User: The target is a DUF4867 domain-containing protein from Bacillota.

Target sequence: MKTVMDAEFRAYGRVLDVDTQEFVEAINAHKEIPAGEVVYEPSVAEFEKLPLYKEMTESVYGDMPVEFGHCSGWNKTLNALEYHRSSEIDIAATDLVLMLGRQQDIDPENYTYDTAKVECFKVPAGTAVELYATTLHYAPCGVDGQEFRCGVVLPRHTNEELKSQPEAKGEDELLFAVNKWLIAHKDSGLEKEGAWIGLQGKNLTLA

Starting binder: MSLAERLRLFNFVIELRNGGPIYVFRVSSPDGSPSTVGVRDPEGKTRYMEFEEAEAYIERILEEDERRR

Co-folded model of the target and the binder:
């Protein structure tokens, strides 16, 4: 399997030269999540007190308001791809796998995505990456069925409930939450939550 | 949209008049049918609980906040 250290990752993002140790310690002390589940907590006060949060705000995001939380749990399946109108910073506290796509590969007429084009990258524990705004992604996967723990930095209020309802046409069909566009697989169960069904092919599953 | 519906569908924040916000965040299950939700109360304490319990818990906090005007 490719890693984020390989040249192929450059189409999707880059490795950041930042010290992640205090974050890894903080997330390991964070409250345990329900077994077998995936949790996305957008903003964690303990993470937002770290020197790394200040660095993310003032340097990496150029003084734009950001939130620092985590996505953690057990996953081995693609289920969906999402993107933001911004980069996302992911910080692996455990080894994990990212399943990634490119906005350029979304069919502009019907907003579908061929899952055969999805690429997988291993992120070693302690590694921070930027995923470019053009990069599609969803929940990380654990390695060998293990729990993953991933720090997530995004613009403040990302993934919150939309307060407006634009006309459902064009890219707005994918608009699922604040700063979140989502294309789901029919086998994900996300259609019941209002997600656009547009992933075509296998619902990719790690062995 | 009702609180019960929002709990099943969204991550969201409830701002209080007196104290820190309530954060609500989704828990996902491999079968796509999660039974729990994460709630962080105004004091920053996180709990994972069933949807009906979460609704009652949040409503109690909102009632307390309203009484403190």
């Amino acid at each position: 399997m490719k890693t984020v250290m390989d040249a192929e990752f450059r189409a999707y993002g880059r490795v950041l030269d930042v010290d992640t140790q205090e974050f890894v310690e903080a997330i390991n002390a964070h409250k345990e999540i329900p077994a077998g589940e995936v949790v996305y907590e957008p903003s964690v006060a303990e993470f937002e007190k770290l020197p790394l949060y200040k660095e993310m705000t003032e340097s990496v995001y150029g003084d734009m308001p950001v939130e620092f939380g985590h996505c953690s749990g057990w996953n081995k399946t693609l289920n969906a791809l999402e993107y933001h109108r911004s980069s996302e910073i992911d910080i692996a506290a455990t080894d994990l796998v990212l399943m990634l796509g490119r906005q350029q590969d979304i069919d502009p007429e019907n907003y579908t995505y061929d899952t055969a084009k999805v690429e997988c990258f291993k992120v070693p524990a302690g590694t921070a990456v930027e995923l470019y705004a053009t990069t599609l992604h969803y929940a990380p996967c654990g390695v060998d069925g293990q729990e993953f723990r991933c720090g997530v930095v995004l613009p403040r209020h990302t993934n919150e409930e939309l307060k407006s309802q634009p006309e459902a046409k064009g890219e707005d069909e994918l608009l699922f939450a604040v700063n979140k566009w989502l294309i789901a697989h029919k086998d994900s169960g996300l259609e019941k939550e209002g997600a656009w069904i547009g992933l075509q092919g296998k619902n990719l599953t790690l062995a | 949209m009702s609180l019960a519906e929002r709990l099943r569908l969204f991550n969201f924040v409830i701002e209080l008049r007196n104290g820190g916000p309530i954060y609500v965040f989704r828990v996902s299950s491999p079968d796509g049918s999660p039974s729990t939700v994460g709630v962080r109360d105004p004091e920053g304490k996180t709990r994972y609980m069933e949807f009906e319990e979460a609704e009652a818990y949040i409503e109690r906090i909102l009632e307390e906040d309203e009484r403190r005007r």

Reply: All structures and binding effects here are a model's educated guesses, not measurements.

User: Round 1 makes L9->R, N11->T and D31->N in the binder. Helix residue L9 rests on target E193. In the loops, N11 forms a backbone hydrogen bond with target E161, and D31 has no lasting contact. Is this variant worth pursuing?

Reply: Yes, it is predicted to bind better, and it becomes the parent sequence. R9 lies against target F176 and hydrogen-bonds to its backbone. T11 meets target Y40 and P42 and bonds to the backbone of N159, while N31 stays free. Binder F10 also gains target E160 and A177. The new hydrogen bonds may help, but no single mutation can be credited.

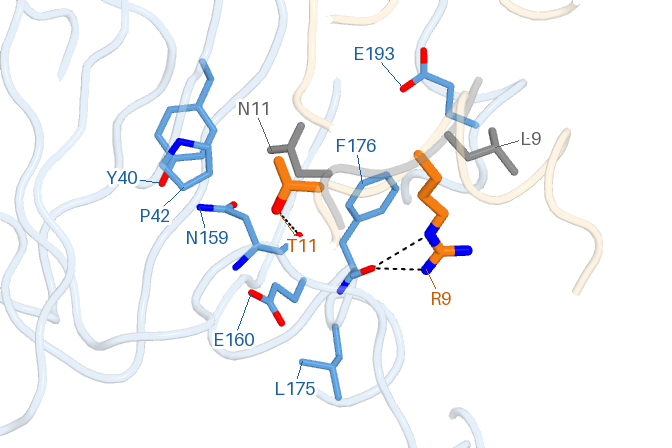
N11->T and L9->R near target Y40, P42, N159 and F176, with old side chains gray, new ones orange and target residues blue. Throughout, dashed lines are the polar contacts of just the one model drawn; some don't hold up in repeat predictions, and the text doesn't count them.

User: Round 2 is T11->Y, replacing the threonine that touches target Y40, P42 and N159. Is that a gain or a loss?

Reply: A large predicted gain, so Y11 joins the parent sequence. It keeps the backbone pairing with target N159 and lies against P42, N159 and E160, while binder F12 settles onto target E161. The broad ring probably covers this surface more fully than threonine can.

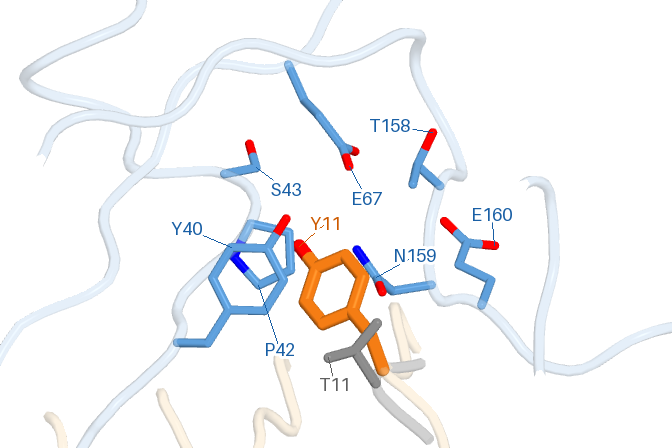
T11->Y beside target P42, N159 and E160.

User: Round 3 is S33->E, at a strand position that grazes target G189. Does it leave binding intact?

Reply: No, it severely impairs predicted binding. E33 forms a salt bridge with target K192, but binder Y11 trades target E160 for Y40. An exposed salt bridge may be worth too little to offset that shift.

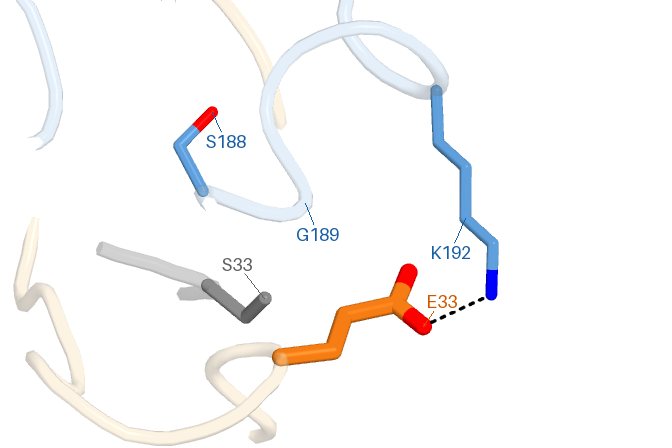
S33->E near target G189 and K192.

User: Round 4 is F12->L, in the first strand, where the ring rests on target E161. Would you call the result stronger or weaker?

Reply: Neither; predicted binding is comparable, and the parent sequence keeps F12. Leucine only brushes target E161, and binder T46 gains a backbone hydrogen bond to target K31. Close contact from the ring seems dispensable.

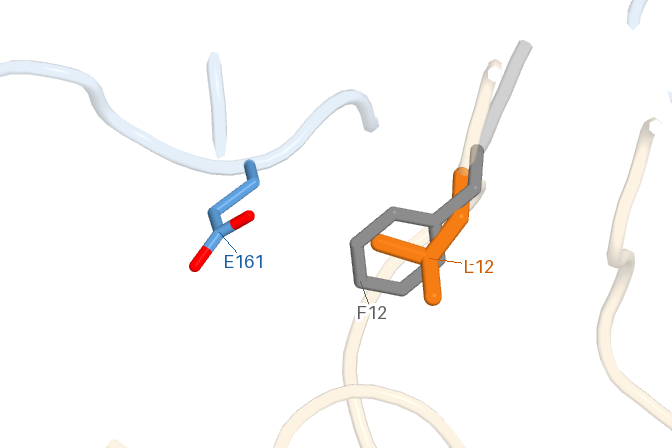
F12->L beside target E161.

User: Round 5 is G32->F. This strand glycine lightly touches target N79 and L190. Would binding be better or worse?

Reply: Much worse, apparently: the model finds no reliable binding arrangement. A ring may not fit here, or the backbone may need glycine's flexibility.

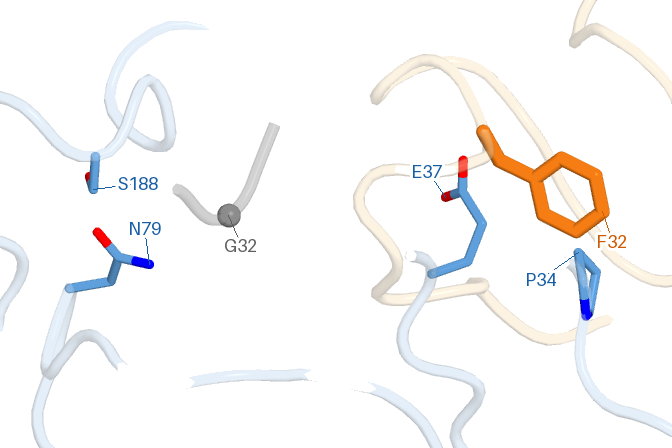
G32->F overlaid on the parent pose, near target P34, E37, N79 and S188.

User: Round 6 is F12->H, again replacing the ring on target E161. Is it worth pursuing?

Reply: No, it is expected to bind worse. Histidine makes only slight contact with target E161. So does the tolerated leucine, which suggests that hydrophobic character matters more here than that contact.

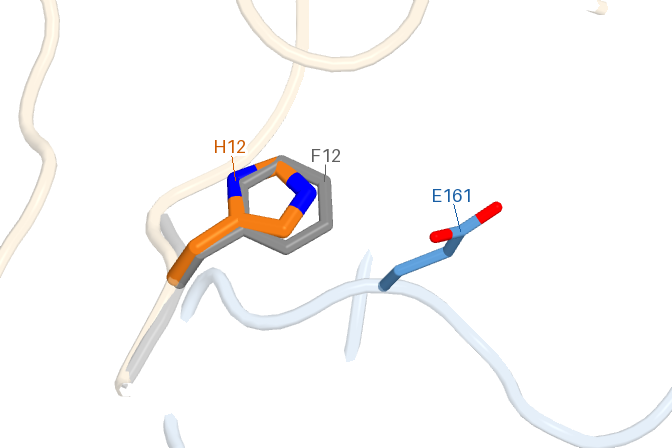
F12->H beside target E161.

User: Round 7 combines V13->D, S28->A and N31->L. V13 grazes target E160, S28 pairs backbones with target V38, and N31 now skims target N79, D187, S188 and G189. A gain or a loss?

Reply: A large predicted loss, with no dependable pose. Aspartate might repel target E160, but any of the three could be responsible.

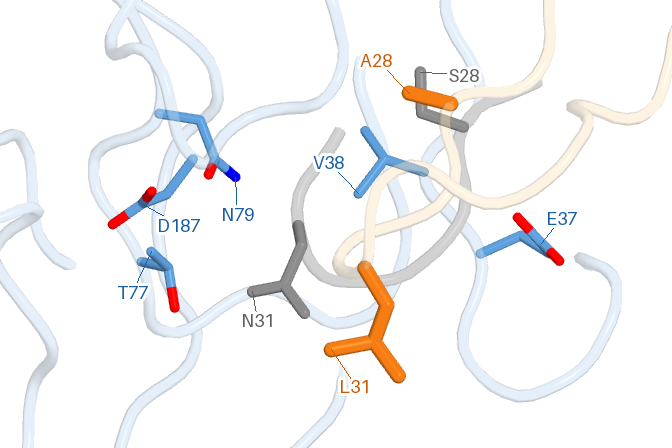
S28->A and N31->L near target E37, V38, N79 and D187.

User: Round 8 makes R8->H, F12->M and Y48->W. Helix residue R8 lies against target E193, F12 against E161, and strand residue Y48 against P34. Does binding survive intact?

Reply: No, predicted binding falls sharply. W48 still meets target P34, but H8 hardly reaches E193 and M12 has no lasting contact. Binder F10 also loses target E160, and binder F25 loses target Y40. The interface seems to loosen in several places, with no one mutation clearly to blame.

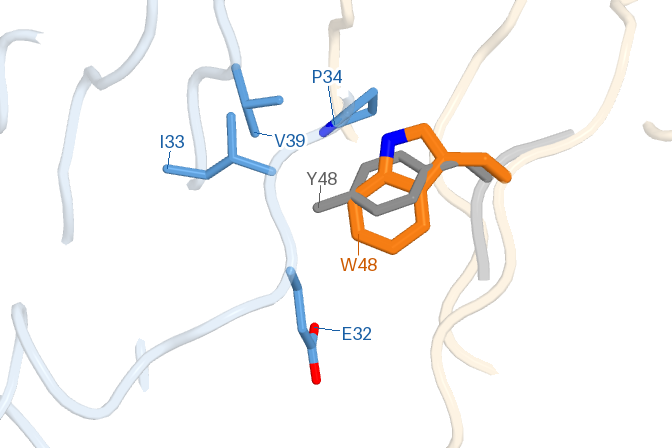
Y48->W near target I33, P34 and V39.

User: Round 9 makes R8->V, F10->L and V27->F. R8 touches target E193, loop residue F10 covers target E160, E161 and A177, and strand residue V27 sits on target E37 and V39. Stronger or weaker?

Reply: Far weaker by prediction, and the binder cannot be placed with confidence. Shrinking two side chains may leave gaps, and F27 may crowd the target's strand, but these effects cannot be separated.

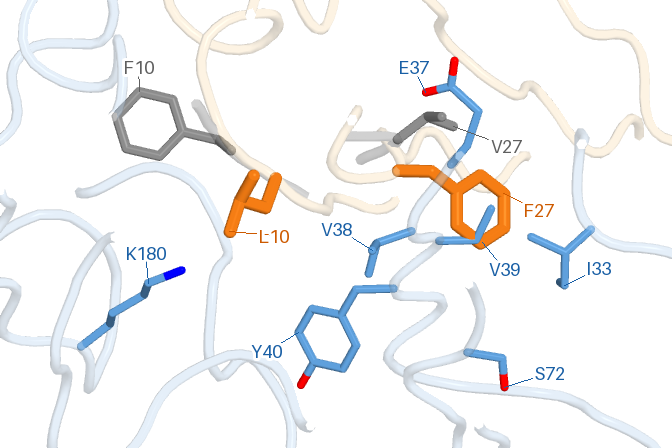
V27->F and F10->L overlaid on the parent pose, near target E37, V39, Y40 and K180.

User: Round 10 combines V13->Y, F25->R and S28->D. V13 brushes target E160, strand residue F25 lies across target V39, Y40 and E41, and S28 bonds to the backbone of target V38. Better or worse?

Reply: Much worse in the model, with no convincing complex. Putting charges on the strand that pairs with the target may be costly, though Y13 could also contribute.

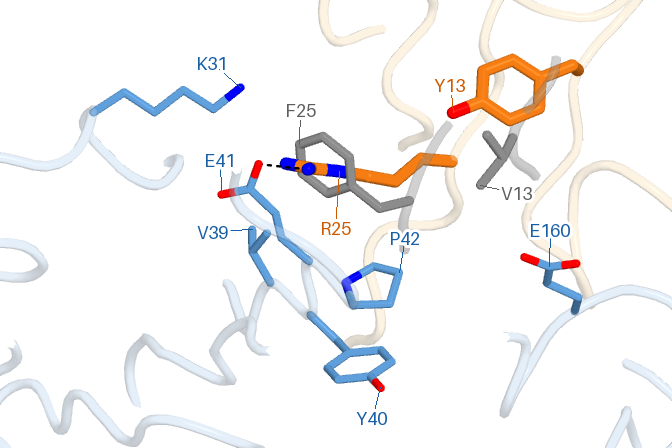
F25->R and V13->Y near target V39, Y40, E41 and E160.

User: Round 11 is R6->N. This helix arginine lies along target E161 and forms a salt bridge with it. Is that worth pursuing?

Reply: No, it is predicted to bind far worse. Short, neutral N6 scarcely reaches target E161. Binder Y11 loses target E160, and binder F25 and R26 both lose target Y40. The salt bridge probably steadies the wider interface.

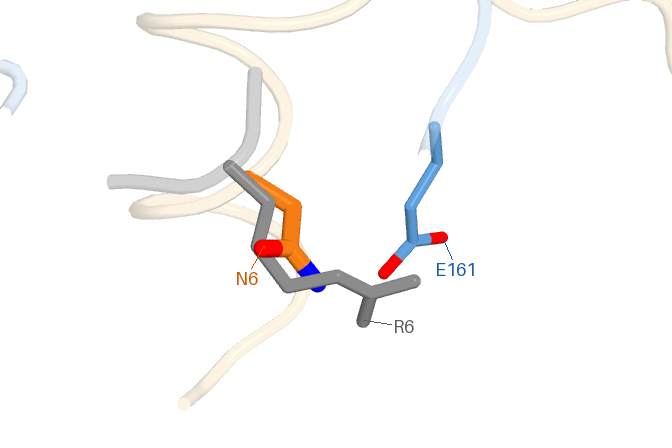
R6->N beside target E161.

User: Round 12 is F25->Q, replacing the ring across target V39, Y40 and E41. A gain or a loss?

Reply: Seemingly a heavy loss, as no trustworthy pose is predicted. Flexible, polar glutamine probably cannot replace a flat hydrophobic face on this strand, and the same may apply to the earlier arginine.

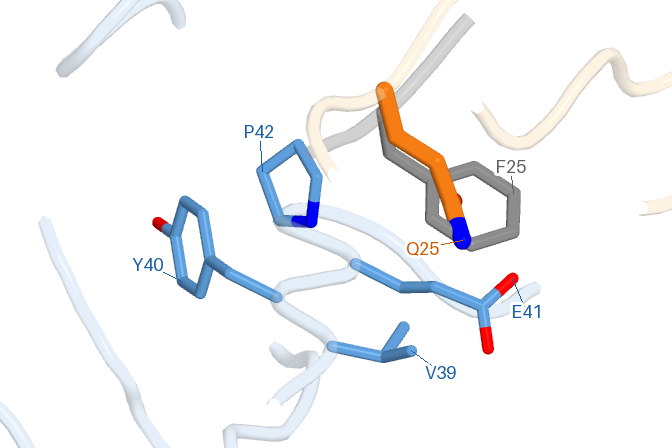
F25->Q beside target V39, Y40, E41 and P42.

User: Round 13 makes R6->L, F10->V and G32->A. R6 bridges to target E161, F10 covers target E160, E161 and A177, and G32 grazes target N79 and L190. Do these leave binding intact?

Reply: No, predicted binding is badly impaired and the pose is uncertain. Losing the salt bridge might suffice, judging by R6->N, so this says little about V10 or A32 individually.

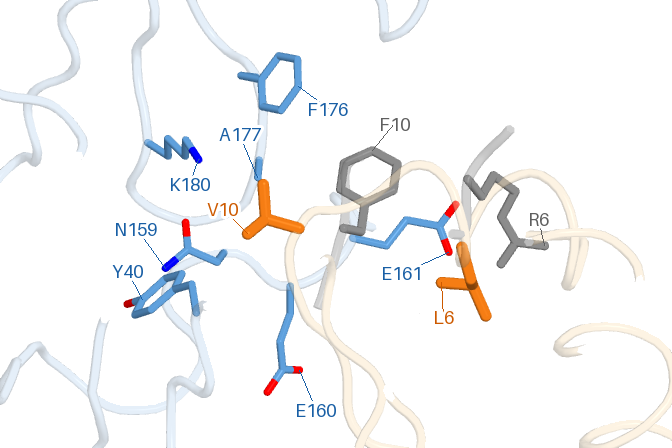
F10->V and R6->L overlaid on the parent pose, near target E160, E161 and A177.

User: Round 14 is R40->M. This strand arginine forms a salt bridge with target E41 and a hydrogen bond to the backbone of target S43. Stronger or weaker?

Reply: Much weaker, the model suggests, with no well-defined complex. Methionine is long but lacks arginine's charge and hydrogen-bond donors, which probably anchor this side.

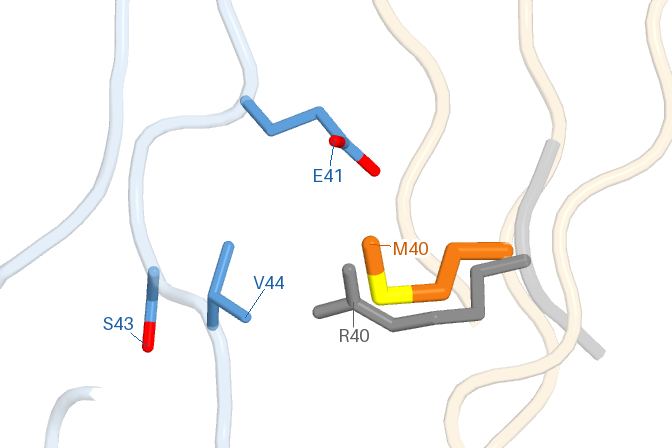
R40->M near target E41, S43 and V44.

User: Round 15 is S29->L, at a strand position with a backbone hydrogen bond to target E37. Better or worse?

Reply: Better by prediction, so L29 is carried forward. The hydrogen bond disappears and leucine only brushes target E37, so its own contacts do not explain the gain.

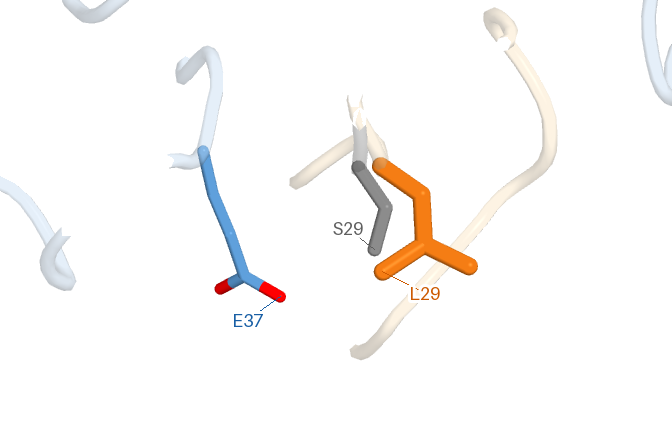
S29->L beside target E37.

User: Which design is best overall, and what does this target want?

Reply: The best carries L9->R, N11->Y, S29->L and D31->N, and is predicted to bind far better than the start.

Final binder: MSLAERLRRFYFVIELRNGGPIYVFRVSLPNGSPSTVGVRDPEGKTRYMEFEEAEAYIERILEEDERRR

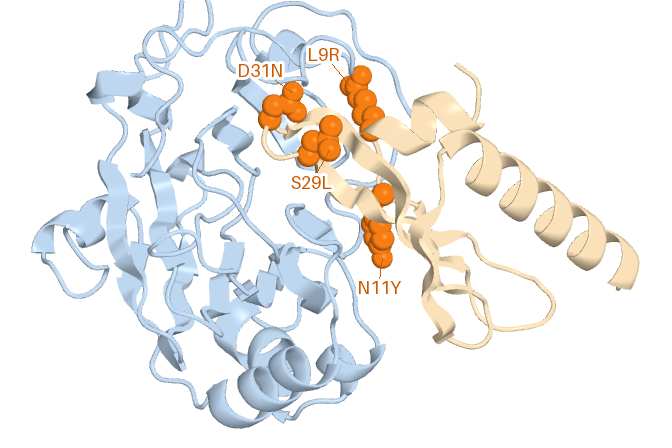
The final complex, with the target pale blue, the binder pale orange and side chains that differ from the start as orange spheres.

The predictions favor a binder strand whose R26 and S28 pair backbones with target Y40 and V38, with aromatic F25 lying across target V39 to E41. They favor tyrosine at binder position 11, against target P42, N159 and E160, and arginines at positions 6 and 40, bridging to target E161 and E41. Binder position 12 suits phenylalanine or leucine, and position 29 prefers leucine to serine. Binder R8 on target E193, R9 on F176, F10 on E160, E161 and A177, and V27 on E37 and V39 also carry the modelled interface, though none is tested alone.

The predictions argue against neutral replacements for binder R6 or R40, polar side chains at 12 or 25, a bulky ring at 32, and glutamate at 33, even though it adds a salt bridge.